The target is a tail fiber protein.

Target sequence: MASILAPGNTAATSTDVVLAAGETATLGVYSAADGQLAGTMRFLVLMATPGADNVVADLTNHNRAVTVAGPGTFRVKRLASDGTAFGVFSEV

Starting minibinder sequence: SRLLFLYESIKLEPGEFLYYIMAEDDESGRLEFYVVYIDKNGNVLIQPANPDDIRFILEQYEKSLQ

Modelled complex:
Amino acid sequence: MASILAPGNTAATSTDVVLAAGETATLGVYSAADGQLAGTMRFLVLMATPGADNVVADLTNHNRAVTVAGPGTFRVKRLASDGTAFGVFSEV
Amino acid sequence: SRLLFLYESIKLEPGEFLYYIMAEDDESGRLEFYVVYIDKNGNVLIQPANPDDIRFILEQYEKSLQ
Repeated sequence: MASILAPGNTAATSTDVVLAAGETATLGVYSAADGQLAGTMRFLVLMATPGADNVVADLTNHNRAVTVAGPGTFRVKRLASDGTAFGVFSEV
Repeated sequence: SRLLFLYESIKLEPGEFLYYIMAEDDESGRLEFYVVYIDKNGNVLIQPANPDDIRFILEQYEKSLQ
């Protein structure tokens, strides 16, 4: 498990998760404090393609992790929020 | 479906949009709730609203009637 985006509540994008064919990663949200995501807070899971990032999923308090499969490069975008600071982890 | 209420989230990055939608199904009359994100490239993610989103949408709708 590695942090790919430090906890915060400003708009920000994670470091890349690069997966080869046959590899998977679980991408999830975490906080330093025990808390819940603000009701409207969400993160967007993006798959990079030449010239574009393509949104493929979101992460919310009701769906806090997703598993993605390679081949591909994935990154997670945090939308700005007023609530508890949350970051993103990856587990390969 | 018939659109009843739309709320645009405040201050995403330029070129991004997030909409909260309440609609009525024409056949059943049931209310339906969606969240729609549009990224800078025009890719669209449409999701059924979760319970927190639904509460938020109803709150904004009630405010709009005052």

Every structure and every effect on binding described here is a computed prediction, not a measurement.

The first mutant makes two swaps in the binder's helix, P51A and D52L, and is a far poorer predicted binder than the starting design. Originally, Pro51 rests against target His62, while Asp52 hydrogen-bonds to that histidine and touches target Gly39. The mutant has no reliable bound pose. A leucine side chain cannot hydrogen-bond and alanine lacks proline's rigidity, so either swap could be responsible. The starting design remains the current lead.

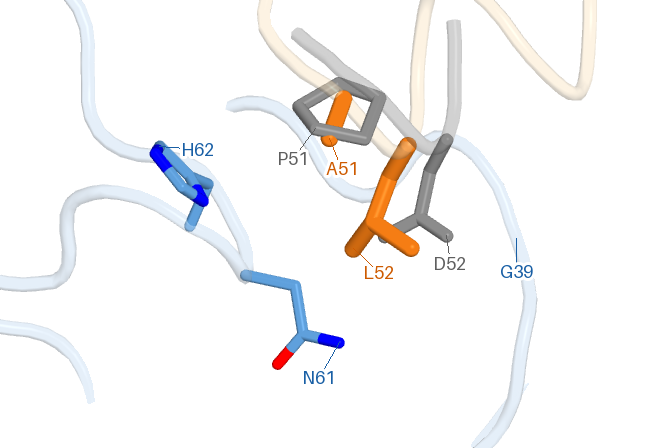
P51A and D52L near target Gly39, Asn61 and His62, with old side chains in gray, new ones in orange and target residues in blue. In every panel, a dashed line is a polar contact in that particular model; some don't hold up in repeat predictions, and the text doesn't count them.

N50Q, in the binder loop just before the helix, is predicted to be damaging. Asn50 also lies against target His62, and with glutamine there the binder's placement becomes uncertain. The swap keeps the amide and adds a methylene group, which suggests that side-chain length matters here.

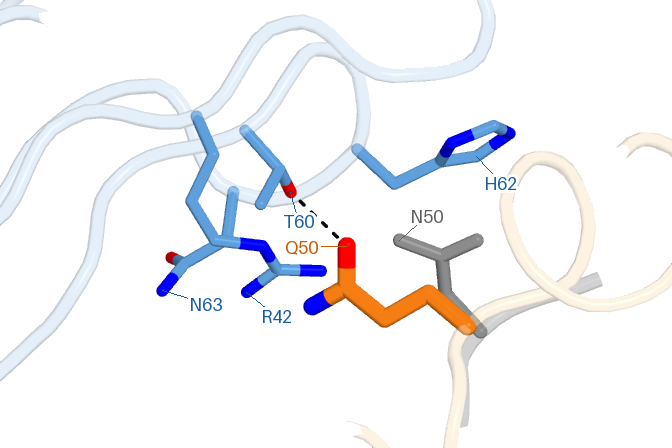
N50Q beside target Arg42, Thr60, His62 and Asn63.

The loop swap N41F makes the design less likely to bind, by the model. Binder Asn41 hydrogen-bonds to the backbone of target Asp53. A phenylalanine ring cannot supply that bond, a plausible cause of the loss, although the mutant complex is too uncertain to show where the ring goes.

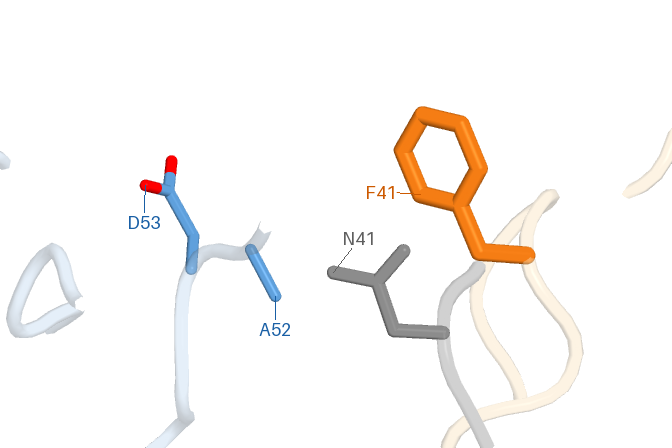
N41F with target Ala52 and Asp53.

Q47Y, on the binder's fourth strand, is predicted to destabilize the complex. Gln47 only grazes target Asp58, so there is little contact to lose, yet the mutant finds no dependable pose. Perhaps the long phenolic side chain is hard to accommodate.

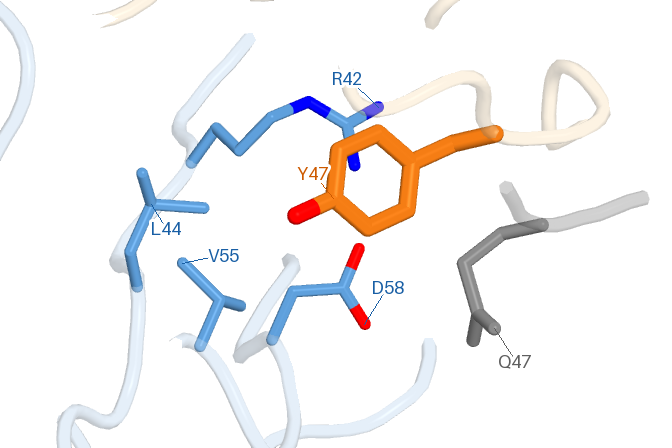
Q47Y among target Arg42, Leu44, Val55 and Asp58.

Combining V35I with N50Y gives a much poorer predicted binder. In the current lead, Val35 on the third strand leans on target Arg42, and Asn50 meets target His62. Both swaps add bulk where the chains already touch. Crowding is therefore possible, but there is no trustworthy mutant structure to confirm it.

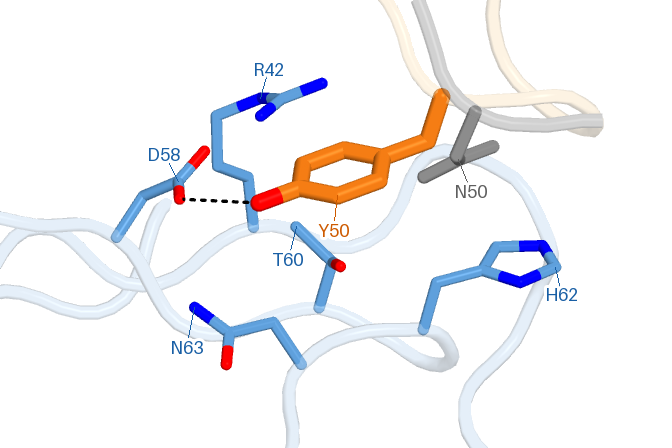
N50Y from the double mutant, near target Arg42, Asp58, Thr60, His62 and Asn63.

N50Y alone is predicted to be damaging, though less so than the pair. The binder again lacks a clear placement, and tyrosine, like glutamine, may be too large to replace asparagine beside target His62. Comparing the two mutants suggests that V35I adds a cost of its own, at least when Tyr50 is present.

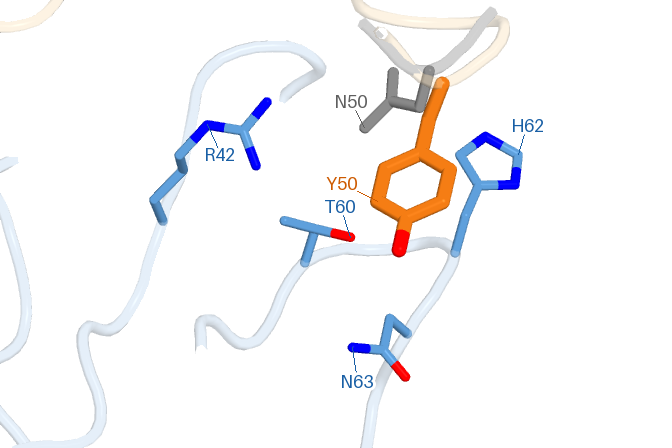
N50Y with target Arg42, Thr60, His62 and Asn63.

The helix mutant carrying D52S and D53Q is far less likely to bind, by the model. Binder Asp52 normally hydrogen-bonds to target His62, and binder Asp53 forms a salt bridge with target Arg42. Serine and glutamine are polar but uncharged, and no convincing complex emerges. Polarity alone appears insufficient, though the two swaps cannot be judged separately.

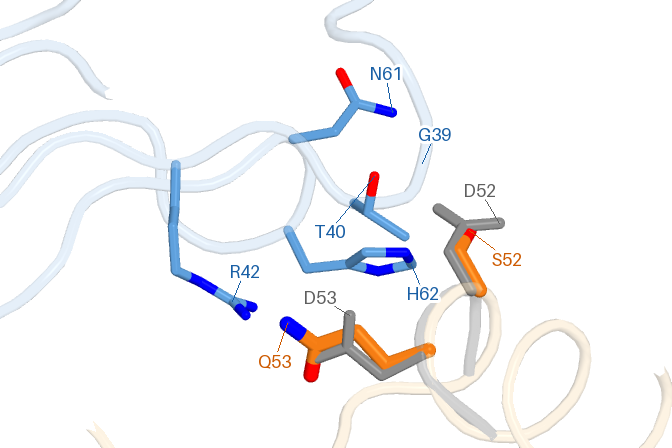
D52S and D53Q laid onto the earlier design's pose, near target Gly39, Arg42 and His62.

Q47H, on the fourth strand, yields a better predicted binder. Where glutamine scarcely reaches target Asp58, histidine sits against it and forms a hydrogen bond. Its compact ring seems to present a donor at a suitable distance from the carboxylate, which the flexible glutamine and longer tyrosine may not manage. This mutant becomes the current lead, and His47 is carried forward.

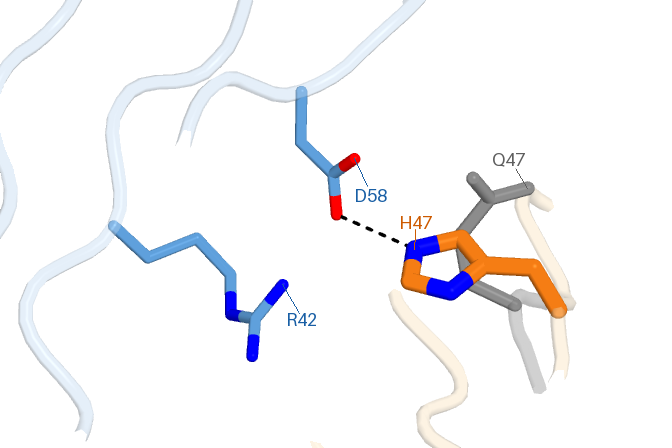
Q47H beside target Arg42 and Asp58.

With F33Y on the third strand, the design is a poorer predicted binder than the current lead. Neither phenylalanine nor tyrosine keeps a steady contact with the target, so the contacts do not explain the result. Phe33 stays.

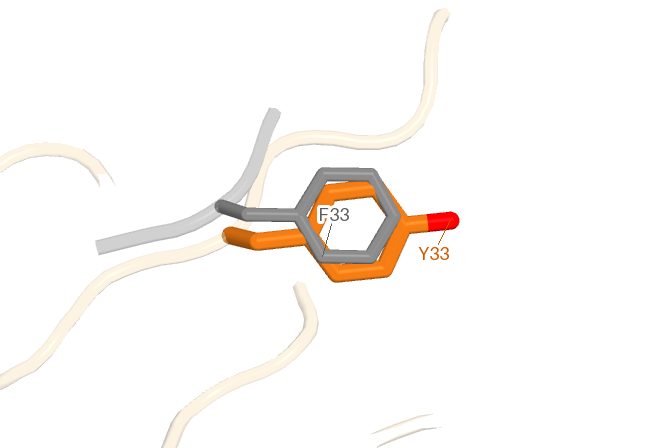
F33Y, with no target residue close enough to draw.

Together, D52S and D53W are predicted to destabilize the complex severely. The binder again gives up the helix carboxylates that engage target His62 and Arg42, and its pose is unresolved. Glutamine and tryptophan differ greatly at binder position 53, so the likelier cause is what the two mutants share: serine at 52 and the loss of negative charge.

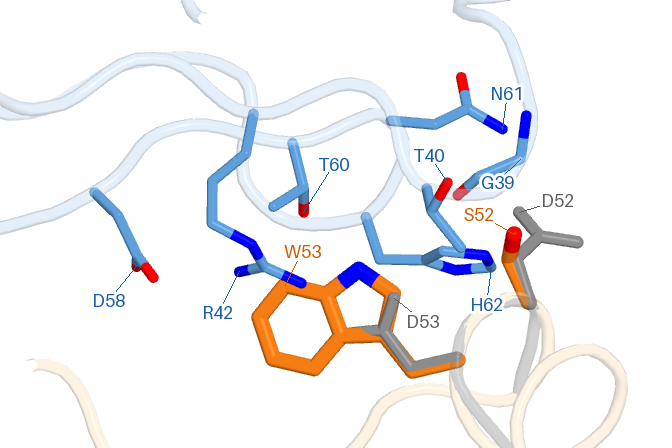
D52S and D53W laid onto the earlier design's pose, near target Gly39, Thr40, Arg42 and His62.

E16S, in a binder loop, is predicted to be highly damaging. Glu16 forms a salt bridge with target Lys77, which the short, neutral serine cannot reproduce, and the model no longer settles on a bound arrangement. Binder Glu13 pairs with the same lysine in the current lead, but apparently cannot compensate.

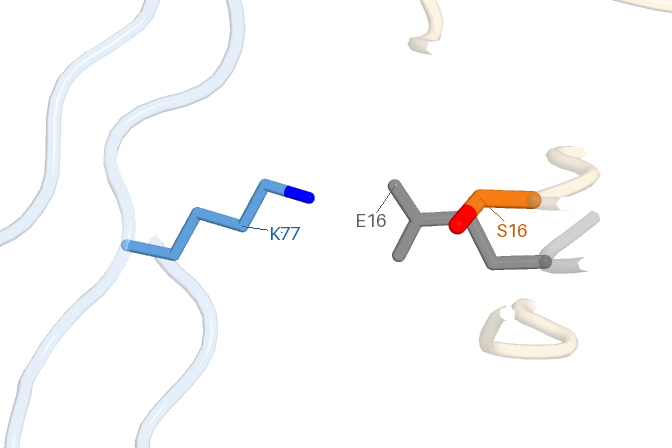
E16S and target Lys77.

The fourth-strand swap L45R leaves the design much less likely to bind, by the model. Leu45 lies across target Val55, Ala57 and Asp58, whereas the arginine mutant cannot be placed with confidence. The nearby aspartate might seem to invite a positive charge, but valine and alanine make this patch largely nonpolar, and it probably suits a compact hydrocarbon better.

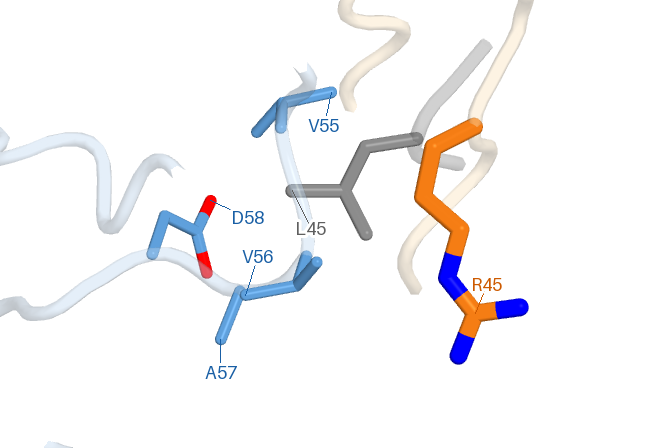
L45R laid onto the earlier design's pose, beside target Val55, Val56, Ala57 and Asp58.

N41T produces a poorer predicted binder. In the current lead, the loop residue Asn41 hydrogen-bonds to target Asn54 as well as to the backbone of target Asp53. Threonine loses these bonds and touches target Ala52 instead. Taken with N41F, this suggests that the position needs the amide's hydrogen bonding, which a shorter polar side chain does not replace.

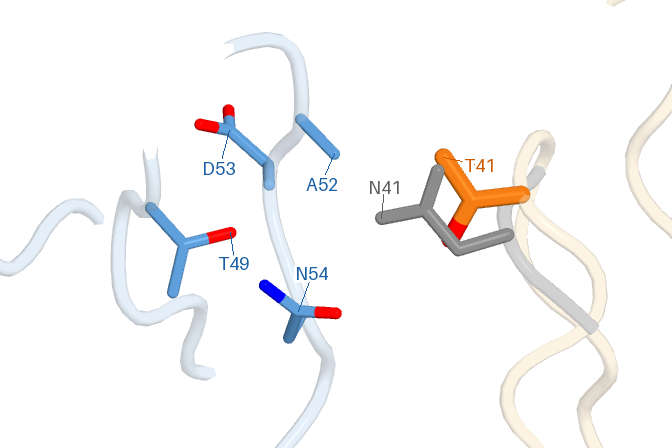
N41T near target Thr49, Ala52, Asp53 and Asn54.

The next mutant pairs V36A, on the binder's third strand, with Q60E, in its helix, and is predicted to be strongly advantageous. Neither position touches the target consistently, before or after, so direct contacts offer no explanation. The smaller alanine might adjust the binder's own packing, or the glutamate might improve its overall electrostatics, but neither swap is tested alone. Both are carried forward, with His47, in what is now the current lead.

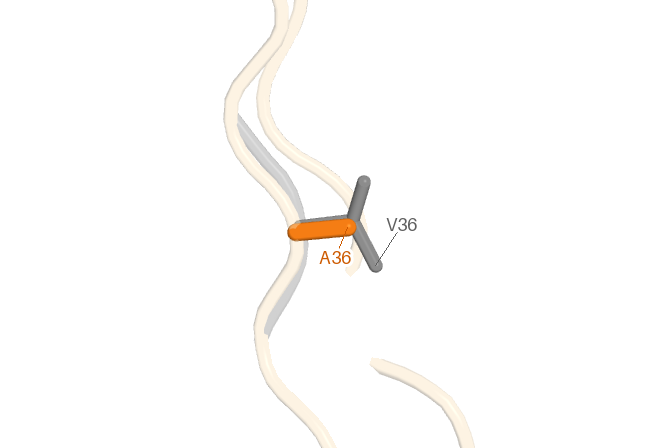
V36A, with no target residue near enough to be shown.

On this background, F33Y is predicted to be tolerated, with essentially no change. Binder position 33 still has no lasting contact with the target, whichever ring it carries. The same swap is unfavorable in the earlier design, so its effect may depend on the surrounding sequence. The current lead keeps phenylalanine.

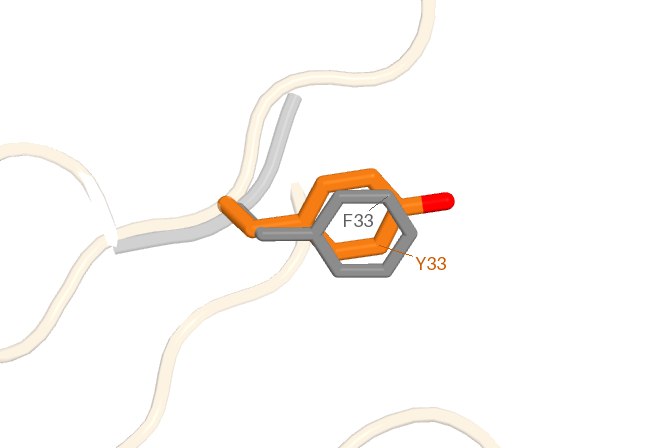
F33Y, without any target residue in drawing range.

L45Y together with N50Y is predicted to destabilize the complex greatly. Binder Tyr45 keeps leucine's contact with target Val55 but loses Ala57 and Asp58. Binder Tyr50 reaches beyond target His62 to Thr60 and Asn63, hydrogen-bonding to the latter. Elsewhere, binder Lys11 gains a contact with target Ala80, but binder Asp39 loses its packing and backbone hydrogen bond with target Val55, and binder Asn41 loses its bond to the backbone of target Asp53. The new contacts apparently fail to repay the disruption along that target strand.

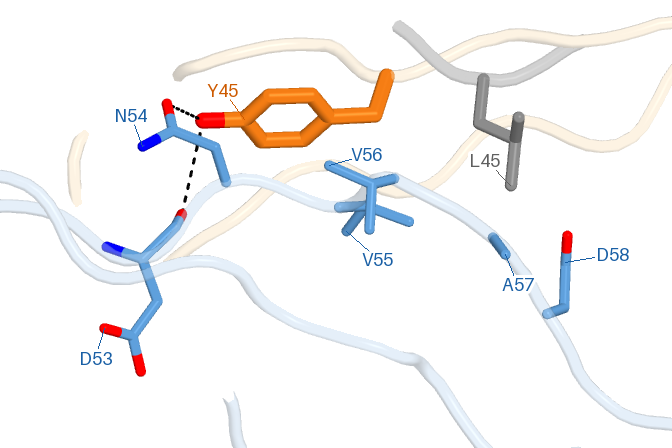
L45Y alongside target residues Asp53 through Asp58.

The helix swaps P51D and F56Y make a poorer predicted binder. Tyr56 rests on target Thr40, as phenylalanine does, while Asp51 retains only a trace of proline's contact with target His62. That points toward the loss of proline, although a cost from the added hydroxyl at binder position 56 cannot be excluded.

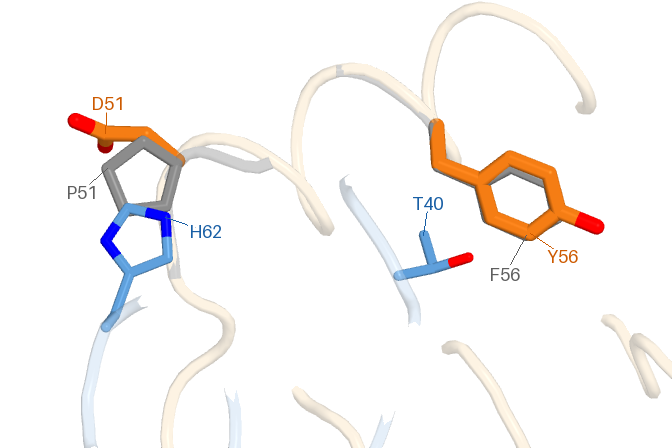
P51D and F56Y with target Thr40 and His62.

With E13K in a loop and F56V in the helix, the design is far less likely to bind, by the model. Lysine puts a positive charge where binder Glu13 forms a salt bridge with target Lys77, and valine removes the ring that covers target Thr40. No reliable pose results. Charge repulsion, lost packing or both could be responsible, and the current lead stands.

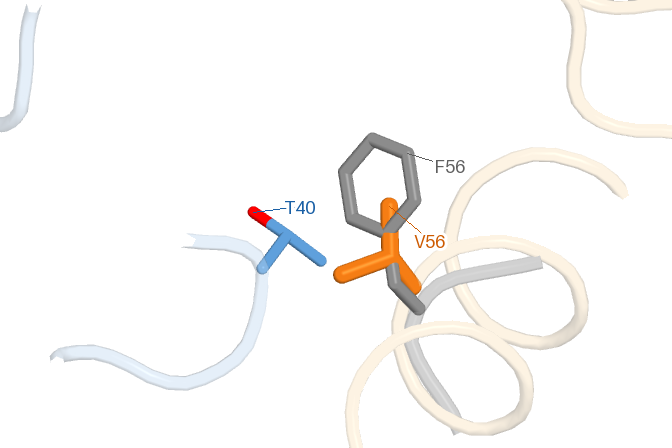
F56V laid onto the earlier design's pose, next to target Thr40.

The best design overall carries V36A, Q47H and Q60E, and is a far better predicted binder than the starting design, with a confidently modelled interface.

Final sequence: SRLLFLYESIKLEPGEFLYYIMAEDDESGRLEFYVAYIDKNGNVLIHPANPDDIRFILEEYEKSLQ

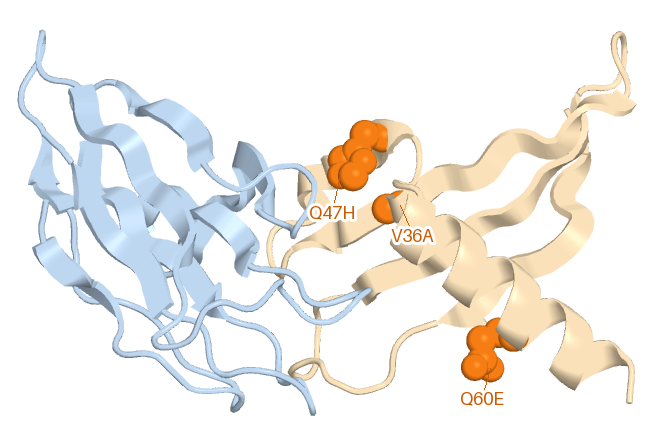
The whole final complex, with the target in pale blue, the binder in pale orange and the side chains changed by V36A, Q47H and Q60E as orange spheres.

Against this target, the predictions favor acidic side chains facing its basic residues: binder Glu13 and Glu16 at target Lys77, and binder Asp53 at target Arg42. The evidence is cleanest for Glu16, which is changed alone. Around target His62, they favor the compact binder residues Asn50, Pro51 and Asp52, with Phe56 nearby on target Thr40.

Along the target strand from Asp53 to Asp58, the preferred binder has a hydrogen-bonding amide at position 41, a nonpolar leucine at 45 and a histidine at 47 that bonds to target Asp58. Binder Tyr37, Asp39 and Asn43 also line this strand, though no swap tests them. Likewise untested are the salt bridge from binder Lys11 to target Asp82 and the packing of binder Leu12 and Leu18 against target Leu79 and Arg42, respectively. Binder Ala36 and Glu60 are favored as a pair, despite making no steady contact.

The predictions argue against removing the binder's interface acids, enlarging Asn50 and probably Val35, putting phenylalanine or threonine at 41, and placing tyrosine at 47. At binder position 45, they favor keeping leucine over introducing a positive charge or, on less direct evidence, an aromatic ring.